The starting design is an 81-residue minibinder that lays its third helix against corrinoid adenosyltransferase MMAB. All structures and outcomes here are computed by a structure prediction model rather than measured, and real binding may differ.

Target sequence: MGRGFKQGRGTGDSGKSSLFNNERRWKDDDTFMAIGNTDELSSLLGVCRELAVQDNIPDLIEVLTRLQCCLQDIGAHLATPPQTSEKKKSMTFVDTAMVEWIHAEIDRFGDQLPPIKQFILSGGGALSSHLQYARAVCRRAERSVVPLVRAEEADPQAMKFLNRMSDLLFVLGRYACMRNGNEELTYLRPDTFVNQKWERKKL

Starting binder sequence: MKMTIDEINNFFNESLDEIDQSSFDDDDISEEKIEELAEQLLEKIKELVEEGDVSKASVQIALFNAQDFFLDLGVDVDFFE

Backbone model:
């Protein structure tokens, strides 16, 4: 007998939220979207971590692993509706220490980086490129949590964690580029797509 | 009131959310107003750097996020030169 084959196949949205109170089953439900985006982000960090293994950057392996653990906790929180018992809510709350940890990691990695001298583009090797991609996925995950926070269905700390995590991923992308000896790509505004030079406005 | 770089990042991100969610109207948001906001944000960041109690990484991130924001609005300001 296959796992859940009957339950997940016949109804489309009865794949169950696996939410504790079993409410709402729509695939595009805000809760499903937030959980799915968080899961996608964690999966992409797994790709980044394997690239860090290949590049032999053990401090990146460690921080990415910890981030995936934090995302598991965020996902569990998002799957805990506000109607759930206070006991269960206390088991899946978002600890503010996660945000404090991200601030410390931003400094730990960021303090090793040279100053940015021009606006940079995503790039600088496969690991750096995927970390910048993960930043974009992280920003999408944060946006998907916003409606839950507005509806008081999720703790604002989950949204703050994802916000600060996108900043950390930016730093980690630059760090990977530096550790691999790659060059950062810089932005040039296109004048046209035909004959004009890019030009930057000074402040 | 005193701001850390994290509070400046919060203020900036909240302002981005409000602007991204509102309809742009020539009467509501002009290029001149956008440039004024860019100067105000840069000045706030410089004040925090002069106070000497912000991390260098957080300042760099705030400058990058600010320039990214204004580039999305079609304003090519350079916070790094």
């Amino acid at each position: 007998m296959g796992r859940g084959f009957k339950q997940g196949r016949g109804t489309g949205d009865s794949g169950k939220s696996s939410l504790f109170n079993n409410e709402r089953r729509w695939k595009d439900d805000d809760t499903f979207m937030a959980i799915g985006n968080t899961d996608e982000l964690s999966s992409l960090l797994g790709v980044c971590r394997e690239l860090a293994v290949q590049d032999n950057i053990p401090d990146l392996i460690e921080v990415l692993t910890r981030l995936q653990c934090c995302l598991q906790d965020i996902g569990a929180h998002l799957a805990t509706p506000p109607q759930t018992s206070e006991k269960k809510k206390s088991m899946t709350f978002v600890d503010t220490a996660m945000v404090e940890w991200i601030h410390a990691e931003i400094d730990r990695f960021g303090d090793q980086l040279p100053p940015i001298k021009q606006f940079i583009l995503s790039g600088g090797g496969a690991l750096s490129s995927h970390l910048q991609y993960a930043r974009a996925v992280c920003r999408r995950a944060e946006r998907s949590v916003v409606p839950l926070v507005r509806a008081e269905e999720a703790d604002p700390q989950a949204m703050k964690f994802l916000n600060r995590m996108s900043d950390l991923l930016f730093v980690l992308g630059r760090y990977a580029c530096m550790r691999n000896g790659n060059e950062e790509l810089t932005y040039l505004r296109p004048d046209t797509f035909v004959n004009q030079k890019w030009e930057r406005k000074k402040l | 009131m005193k701001m850390t770089i994290d509070e400046i990042n919060n203020f900036f991100n909240e302002s981005l959310d409000e602007i991204d969610q509102s309809s742009f109207d020539d009467d509501d948001i002009s290029e001149e107003k956008i440039e004024e906001l860019a100067e105000q944000l840069l000045e706030k960041i410089k004040e925090l750097v002069e106070e000497g109690d912000v991390s260098k990484a957080s300042v760099q991130i705030a400058l990058f996020n600010a320039q990214d924001f204004f580039l999305d609005l079609g304003v090519d300001v350079d916070f790094f030169e």

Along that helix, the binder's Ala57 rests against the target's Ile106 and Gly110, Ile61 against Asp167 and Val171, and Phe64 against Phe119, Ile120 and Phe170. Binder residues Gln67, Asp68 and Leu71 also gather around target Phe119. Hydrogen bonds run from binder Ser55 to target Asp107, from Gln60 to the backbone of target Ile116, and from Asn65 to target Arg135 and Asp167. In the loop beyond the helix, Asp76 meets target Arg189, and Phe80 lies along target Ile116, Lys117 and Gln118.

Each step makes changes to the best binder so far, called the template, and is judged against it.

Q: Would p.Asp68Ile with p.Asp76Glu leave the binder holding the target any differently from the template?

A: Yes, more weakly, the model predicts. In the template, Asp68 touches target Phe119 and Asp76 touches target Arg189. The first change trades a negative charge for a branched hydrocarbon, while the second lengthens an acidic side chain. The variant cannot be placed reliably on the target, so its contacts are unknown and neither change can be singled out. Both are dropped.

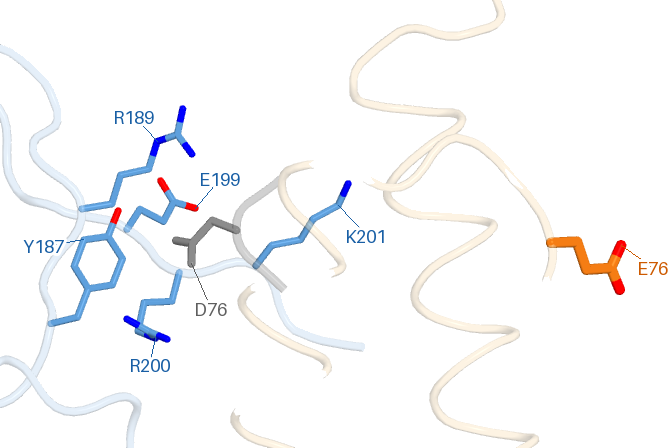
The p.Asp76Glu change, overlaid on the earlier design's pose near target Tyr187 and Arg189, with the old side chain gray, the new one orange and target residues blue. Throughout, dashed lines are the polar contacts of just the one model drawn; the description keeps to bonds found in a majority of the models.

Q: Which better describes the p.Phe64Ala variant: a stronger binder than the template, or a weaker one?

A: A weaker one, by prediction. The ring of binder Phe64 sits among target Phe119, Ile120 and Phe170, a hydrophobic cluster suited to an aromatic partner. Alanine offers only a methyl group and probably leaves that space unfilled, although the model finds no dependable arrangement to confirm this. Phe64 stays.

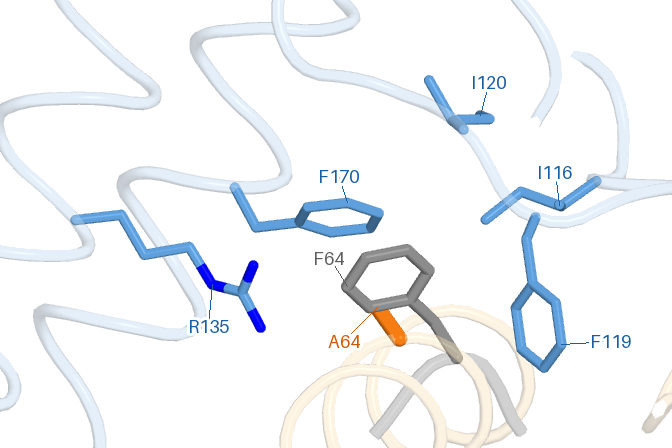
The p.Phe64Ala change beside target Phe119, Ile120 and Phe170.

Q: Does p.Leu71Met damage binding to the target?

A: It doesn't; predicted binding is about the same. Binder Leu71 leans on target Phe119 and Tyr187, and methionine, similarly sized and nonpolar, could plausibly do likewise. That remains a guess, because the variant's position on the target is uncertain. The template keeps leucine.

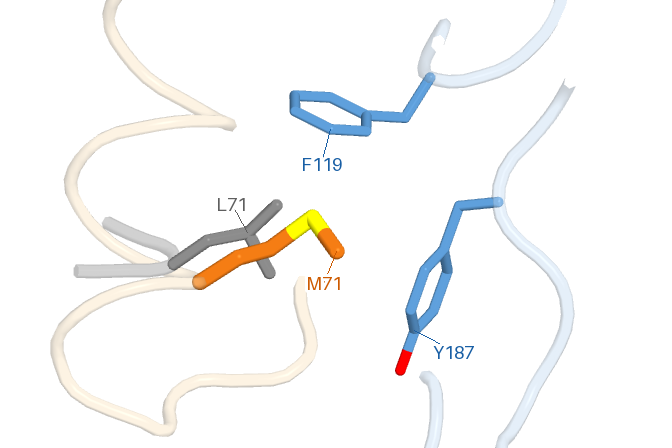
The p.Leu71Met change with target Phe119 and Tyr187.

Q: How would you characterise the joint impact of p.Ile34Leu, p.Ser58Asn and p.Asp68Glu on the bound state?

A: The modelled bound state is stabilised. Binder Glu68 keeps the contact that aspartate had with target Phe119 and adds salt bridges to target Arg135 and Arg139. Its extra methylene appears to bring the carboxylate within reach of those positive charges. Binder residue 34 has no lasting contact with the target in either form, and residue 58 only grazes target Ile106 and Asp107 before and after. Glu68 is thus the likeliest contributor, though it is not tested alone. All three changes enter the template.

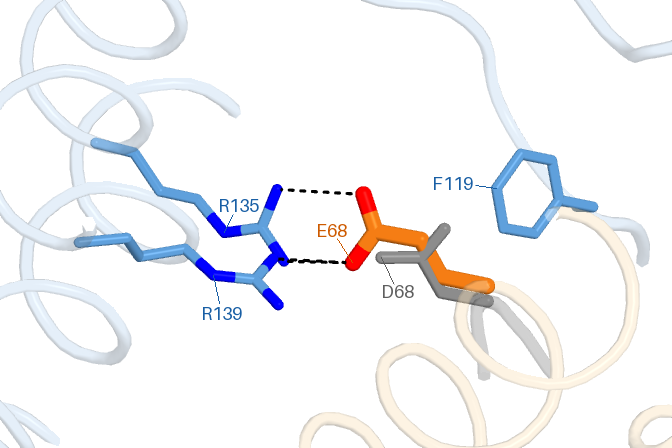
The p.Asp68Glu change with target Phe119, Arg135 and Arg139.

Q: Would p.Phe64Leu, p.Gln67Arg and p.Glu68Asp together make the binder bind any differently from the template?

A: Yes, it is expected to bind far more weakly. No trustworthy complex emerges, so any explanation rests on the old contacts, in which all three binder residues touch target Phe119. Leucine lacks the broad ring of Phe64, and aspartate presumably gives up the salt bridges to target Arg135 and Arg139. The binder's new Arg67 also brings positive charge toward an already positive region. These possible costs cannot be separated, and none of the changes is kept.

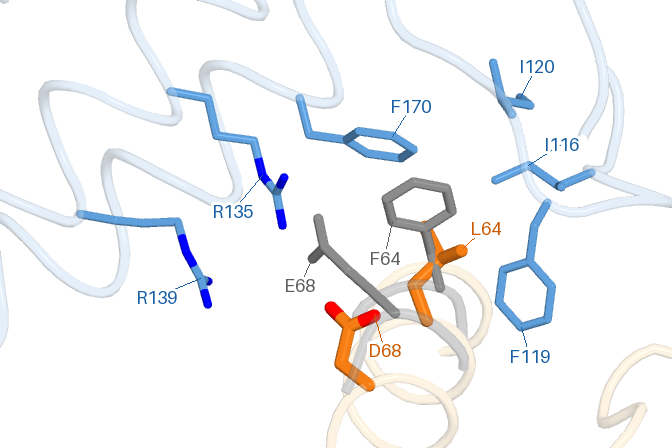
The p.Phe64Leu and p.Glu68Asp changes among target Phe119, Ile120, Arg135, Arg139 and Phe170.

Q: Is the variant with p.Ile5Val and p.Phe80Trp a stronger binder than the template, or a weaker one?

A: Neither; it is predicted to bind about equivalently. Binder Trp80 lies along target Ile116, Lys117 and Gln118 just as phenylalanine does, suggesting that this loop accepts a larger ring without rewarding it. Binder Val5 settles against target Arg164, which isoleucine only brushes, but the pair brings no net gain. The template is unchanged.

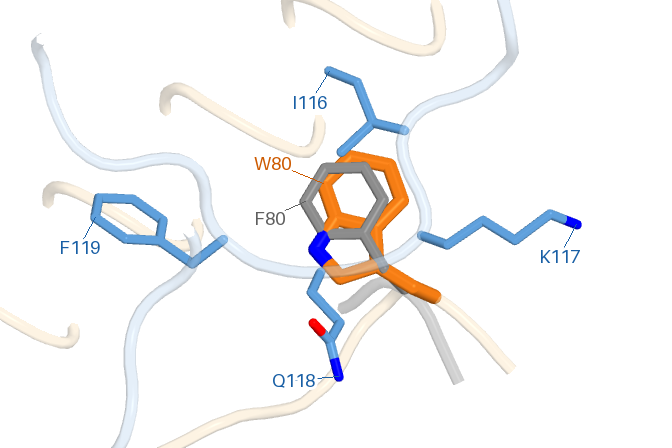
The p.Phe80Trp change alongside target Ile116, Lys117 and Gln118.

Q: Assess whether p.Ile61Leu with p.Asp76Glu damages binding to the target.

A: It does; computed binding suffers. Yet binder Leu61 retains contact with target Asp167 and Val171 and also reaches Phe170. Binder Glu76 forms a salt bridge with target Arg189, and binder Asp6 gains one with target Arg164. The contacts therefore do not explain the loss. Leucine's different branching may fit less comfortably, or the longer acid may carry a cost, but in either case added contacts do not guarantee a better design. Both changes are discarded.

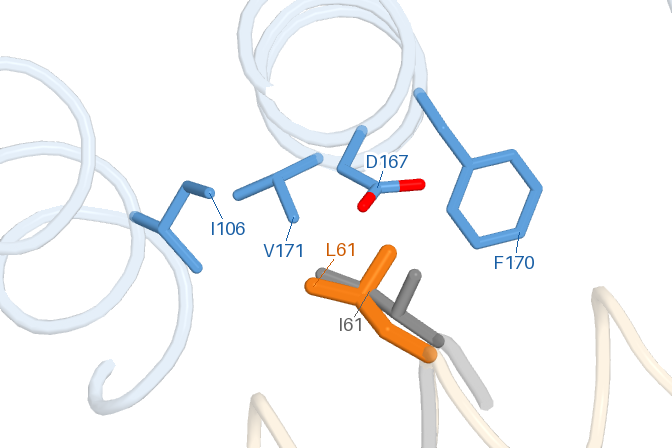
The p.Ile61Leu change with target Ile106, Asp167, Phe170 and Val171.

Q: What impact do p.Ile61Arg and p.Phe64Trp have on the bound state?

A: The predicted bound state is greatly destabilised. Arginine at binder position 61 might seem a partner for target Asp167, but it puts a long, charged group where isoleucine also meets the nonpolar target Val171. Tryptophan may be too bulky for the space among target Phe119, Ile120 and Phe170. Both ideas are inferences, since the model cannot settle on a placement. The template stands.

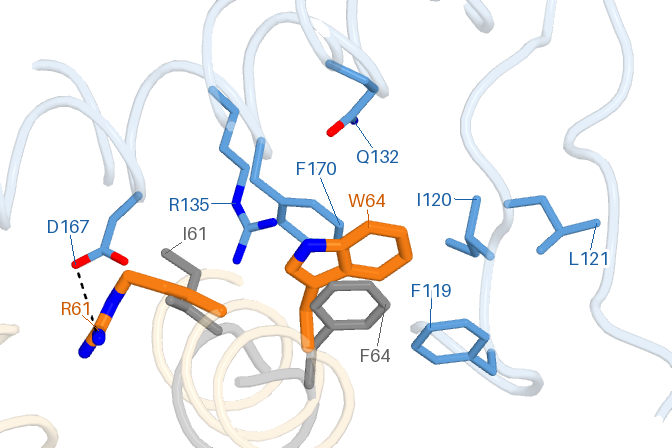
The p.Phe64Trp and p.Ile61Arg changes near target Phe119, Ile120, Arg135, Asp167 and Phe170.

Q: Would p.Gln60Ile with p.Phe64Tyr alter how tightly the binder holds the target?

A: Yes, the predicted hold is much weaker. Binder Gln60 rests on target Pro115 and Ile116 and hydrogen bonds to the latter's backbone, a bond that isoleucine's side chain cannot make. Tyrosine preserves the ring at position 64 but brings a hydroxyl into largely hydrophobic surroundings. Either could be costly, and there is no reliable structure to decide between them. Neither is carried forward.

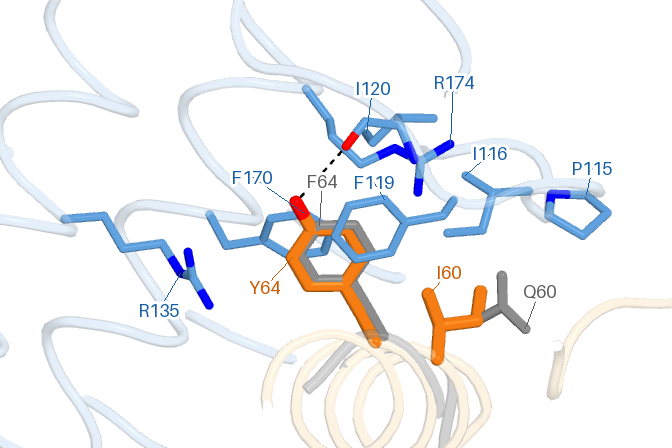
The p.Phe64Tyr and p.Gln60Ile changes with target Pro115, Ile116, Phe119, Ile120 and Phe170.

Q: Which better describes the variant with p.Ile61Thr and p.Gly74Ala: stronger than the template, or weaker?

A: Far weaker, according to the model. Threonine is branched like isoleucine but smaller and polar, so it probably covers target Asp167 and Val171 less well. Binder Gly74 only skims target Arg189, though it sits in a loop whose shape may depend on glycine's flexibility. The variant's binding geometry is unresolved, so the cause remains open. Both changes are set aside.

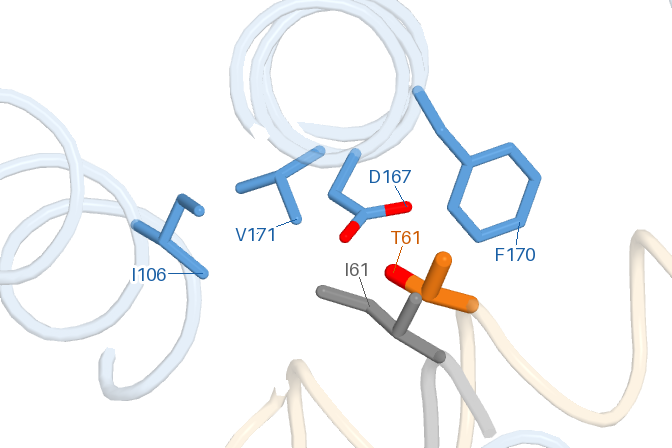
The p.Ile61Thr change beside target Ile106, Asp167, Phe170 and Val171.

Q: Do p.Lys2Asp and p.Phe64Lys damage binding to the target?

A: They do; predicted binding suffers badly. Binder Lys2 has no persistent contact with the target, so suspicion falls mainly on position 64. Lysine there would swap a ring for a charge among target Phe119, Ile120 and Phe170, with the positive target Arg135 nearby. No credible complex is available to check this, and the charge reversal at position 2 may contribute. The template keeps its residues.

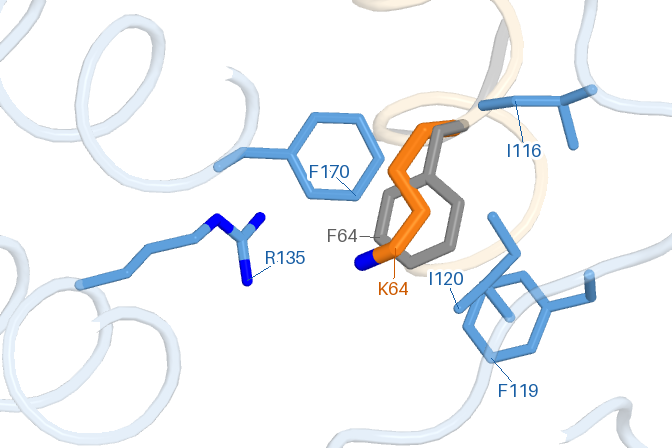
The p.Phe64Lys change with target Phe119, Ile120, Arg135 and Phe170.

Q: How would you characterise the effect of p.Asp6Glu and p.Val49Ala on the bound state?

A: The computed bound state is stabilised. Binder residue 6, on the first helix, forms a salt bridge with target Lys160 as either acid, and residue 49, on the second, makes no regular contact as valine or alanine. The contacts thus leave the gain unexplained. Glutamate and alanine both generally favor helices more than the residues they replace, so a steadier binder fold is one possibility. Both changes join the template.

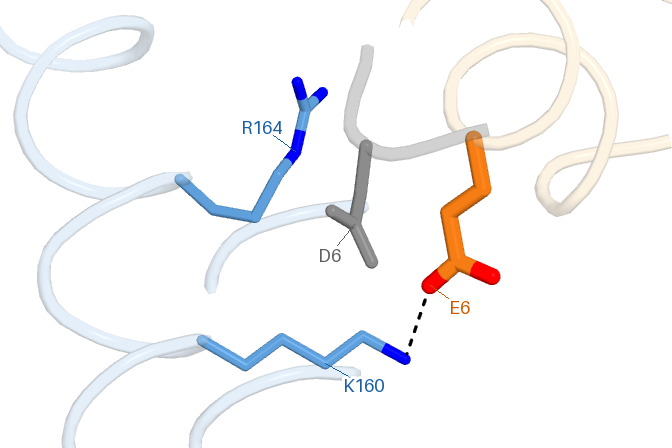
The p.Asp6Glu change with target Lys160 and Arg164.

Q: Would p.Ala62Phe leave the binder binding the target any differently from the template?

A: Yes, far more strongly, in the prediction. Although binder residue 62 is on the third helix, neither alanine nor phenylalanine makes sustained contact with the target. Instead, the binder shifts its position. On its first helix, Ile5 now meets target His103, while Asn9 hydrogen bonds to target Asn163 and lies against Arg164. Binder Leu71 meanwhile loses touch with target Tyr187. The larger side chain may alter how the binder's helices fit together, presenting the first one more fully to the target. Whatever the mechanism, this lone change earns the credit and enters the template.

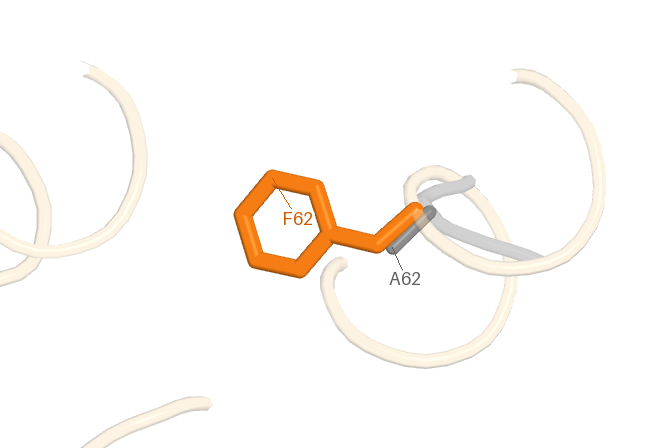
The p.Ala62Phe change, with no target residue near enough to be drawn.

Q: Do p.Asn10Asp, p.Glu50Lys and p.Ile61Val give a stronger binder than the template, or a weaker one?

A: A much weaker one, as modelled. Binder Val61 still touches target Asp167 but exchanges Val171 for Phe170, and binder Leu71 regains target Tyr187. Valine is a carbon smaller than isoleucine and may underfill the site. Binder positions 10 and 50 do not steadily engage the target before or after, but both change charge and cannot be excluded. None of the changes is retained.

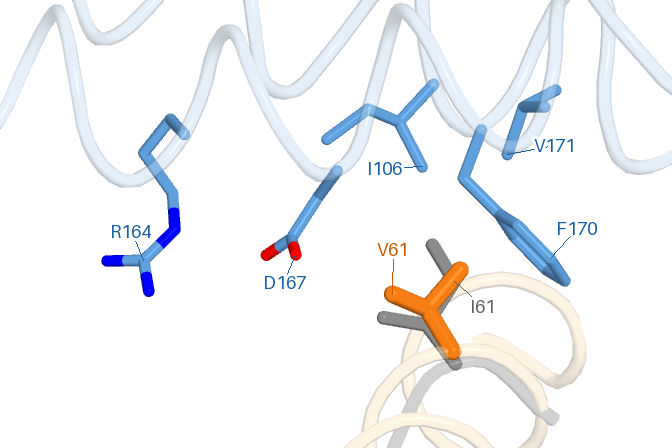
The p.Ile61Val change near target Asp167, Phe170 and Val171.

Q: Assess whether p.Phe24Ile with p.Ile61Val damages binding to the target.

A: It does; expected binding falls sharply. Binder Val61 again trades target Val171 for Phe170. In addition, binder Asn9 loses contact with target Arg164, and binder Asn13 loses its hydrogen bond to target Asn163. Position 24 makes no consistent contact either way, though it could affect the binder's fold. A large loss with different companion changes strengthens the case against Val61 without isolating it. Both changes are rejected.

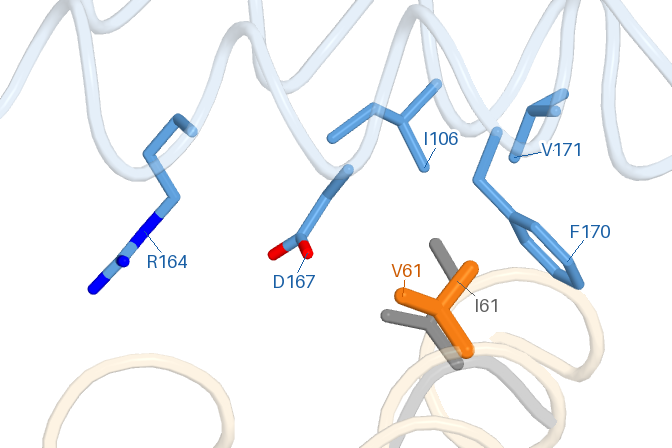
The p.Ile61Val change with target Ile106, Arg164, Asp167, Phe170 and Val171.

The best design overall carries p.Asp6Glu, p.Ile34Leu, p.Val49Ala, p.Ser58Asn, p.Ala62Phe and p.Asp68Glu. It is predicted to bind far better than the starting design, and its interface is modelled with confidence.

Final binder sequence: MKMTIEEINNFFNESLDEIDQSSFDDDDISEEKLEELAEQLLEKIKELAEEGDVSKANVQIFLFNAQEFFLDLGVDVDFFE

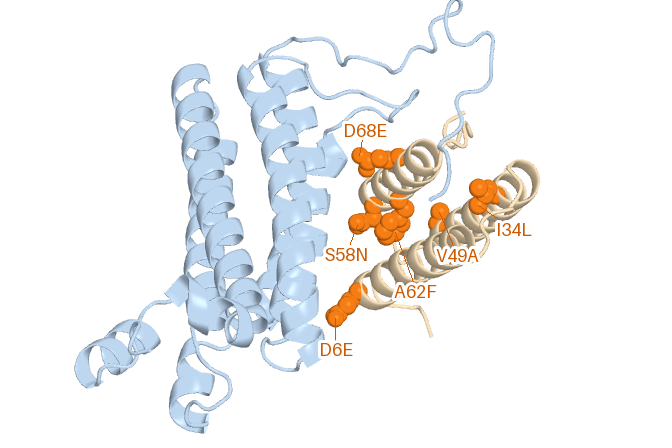
The whole final complex, with the target pale blue, the binder pale orange and side chains that differ from the start as orange spheres.

Against this target, the predictions favor a binder helix with a closely fitted hydrophobic centre: isoleucine at 61 against target Asp167 and Val171, and phenylalanine at 64 among target Phe119, Ile120 and Phe170. They disfavor shrinking, enlarging, reshaping or adding polarity to these residues. Every variant altering either fares worse, although only p.Phe64Ala is tested alone.

Around that centre, they favor polar side chains that reach their partners. Binder Glu68 pairs with target Arg135 and Arg139, Glu6 with target Lys160, and Asp76 with target Arg189, where lengthening the acid appears only in poorer variants. The final model also has hydrogen bonds from binder Gln60 to the target backbone, Asn65 to target Arg135 and Asp167, Ser55 and Asn58 to target Asp107, and Asn9 and Asn13 to target Asn163. Binder positions 71 and 80 seem to tolerate similar hydrophobic residues. Finally, the predictions strongly favor phenylalanine over alanine at binder position 62, which appears to help indirectly by bringing more of the first helix onto the target.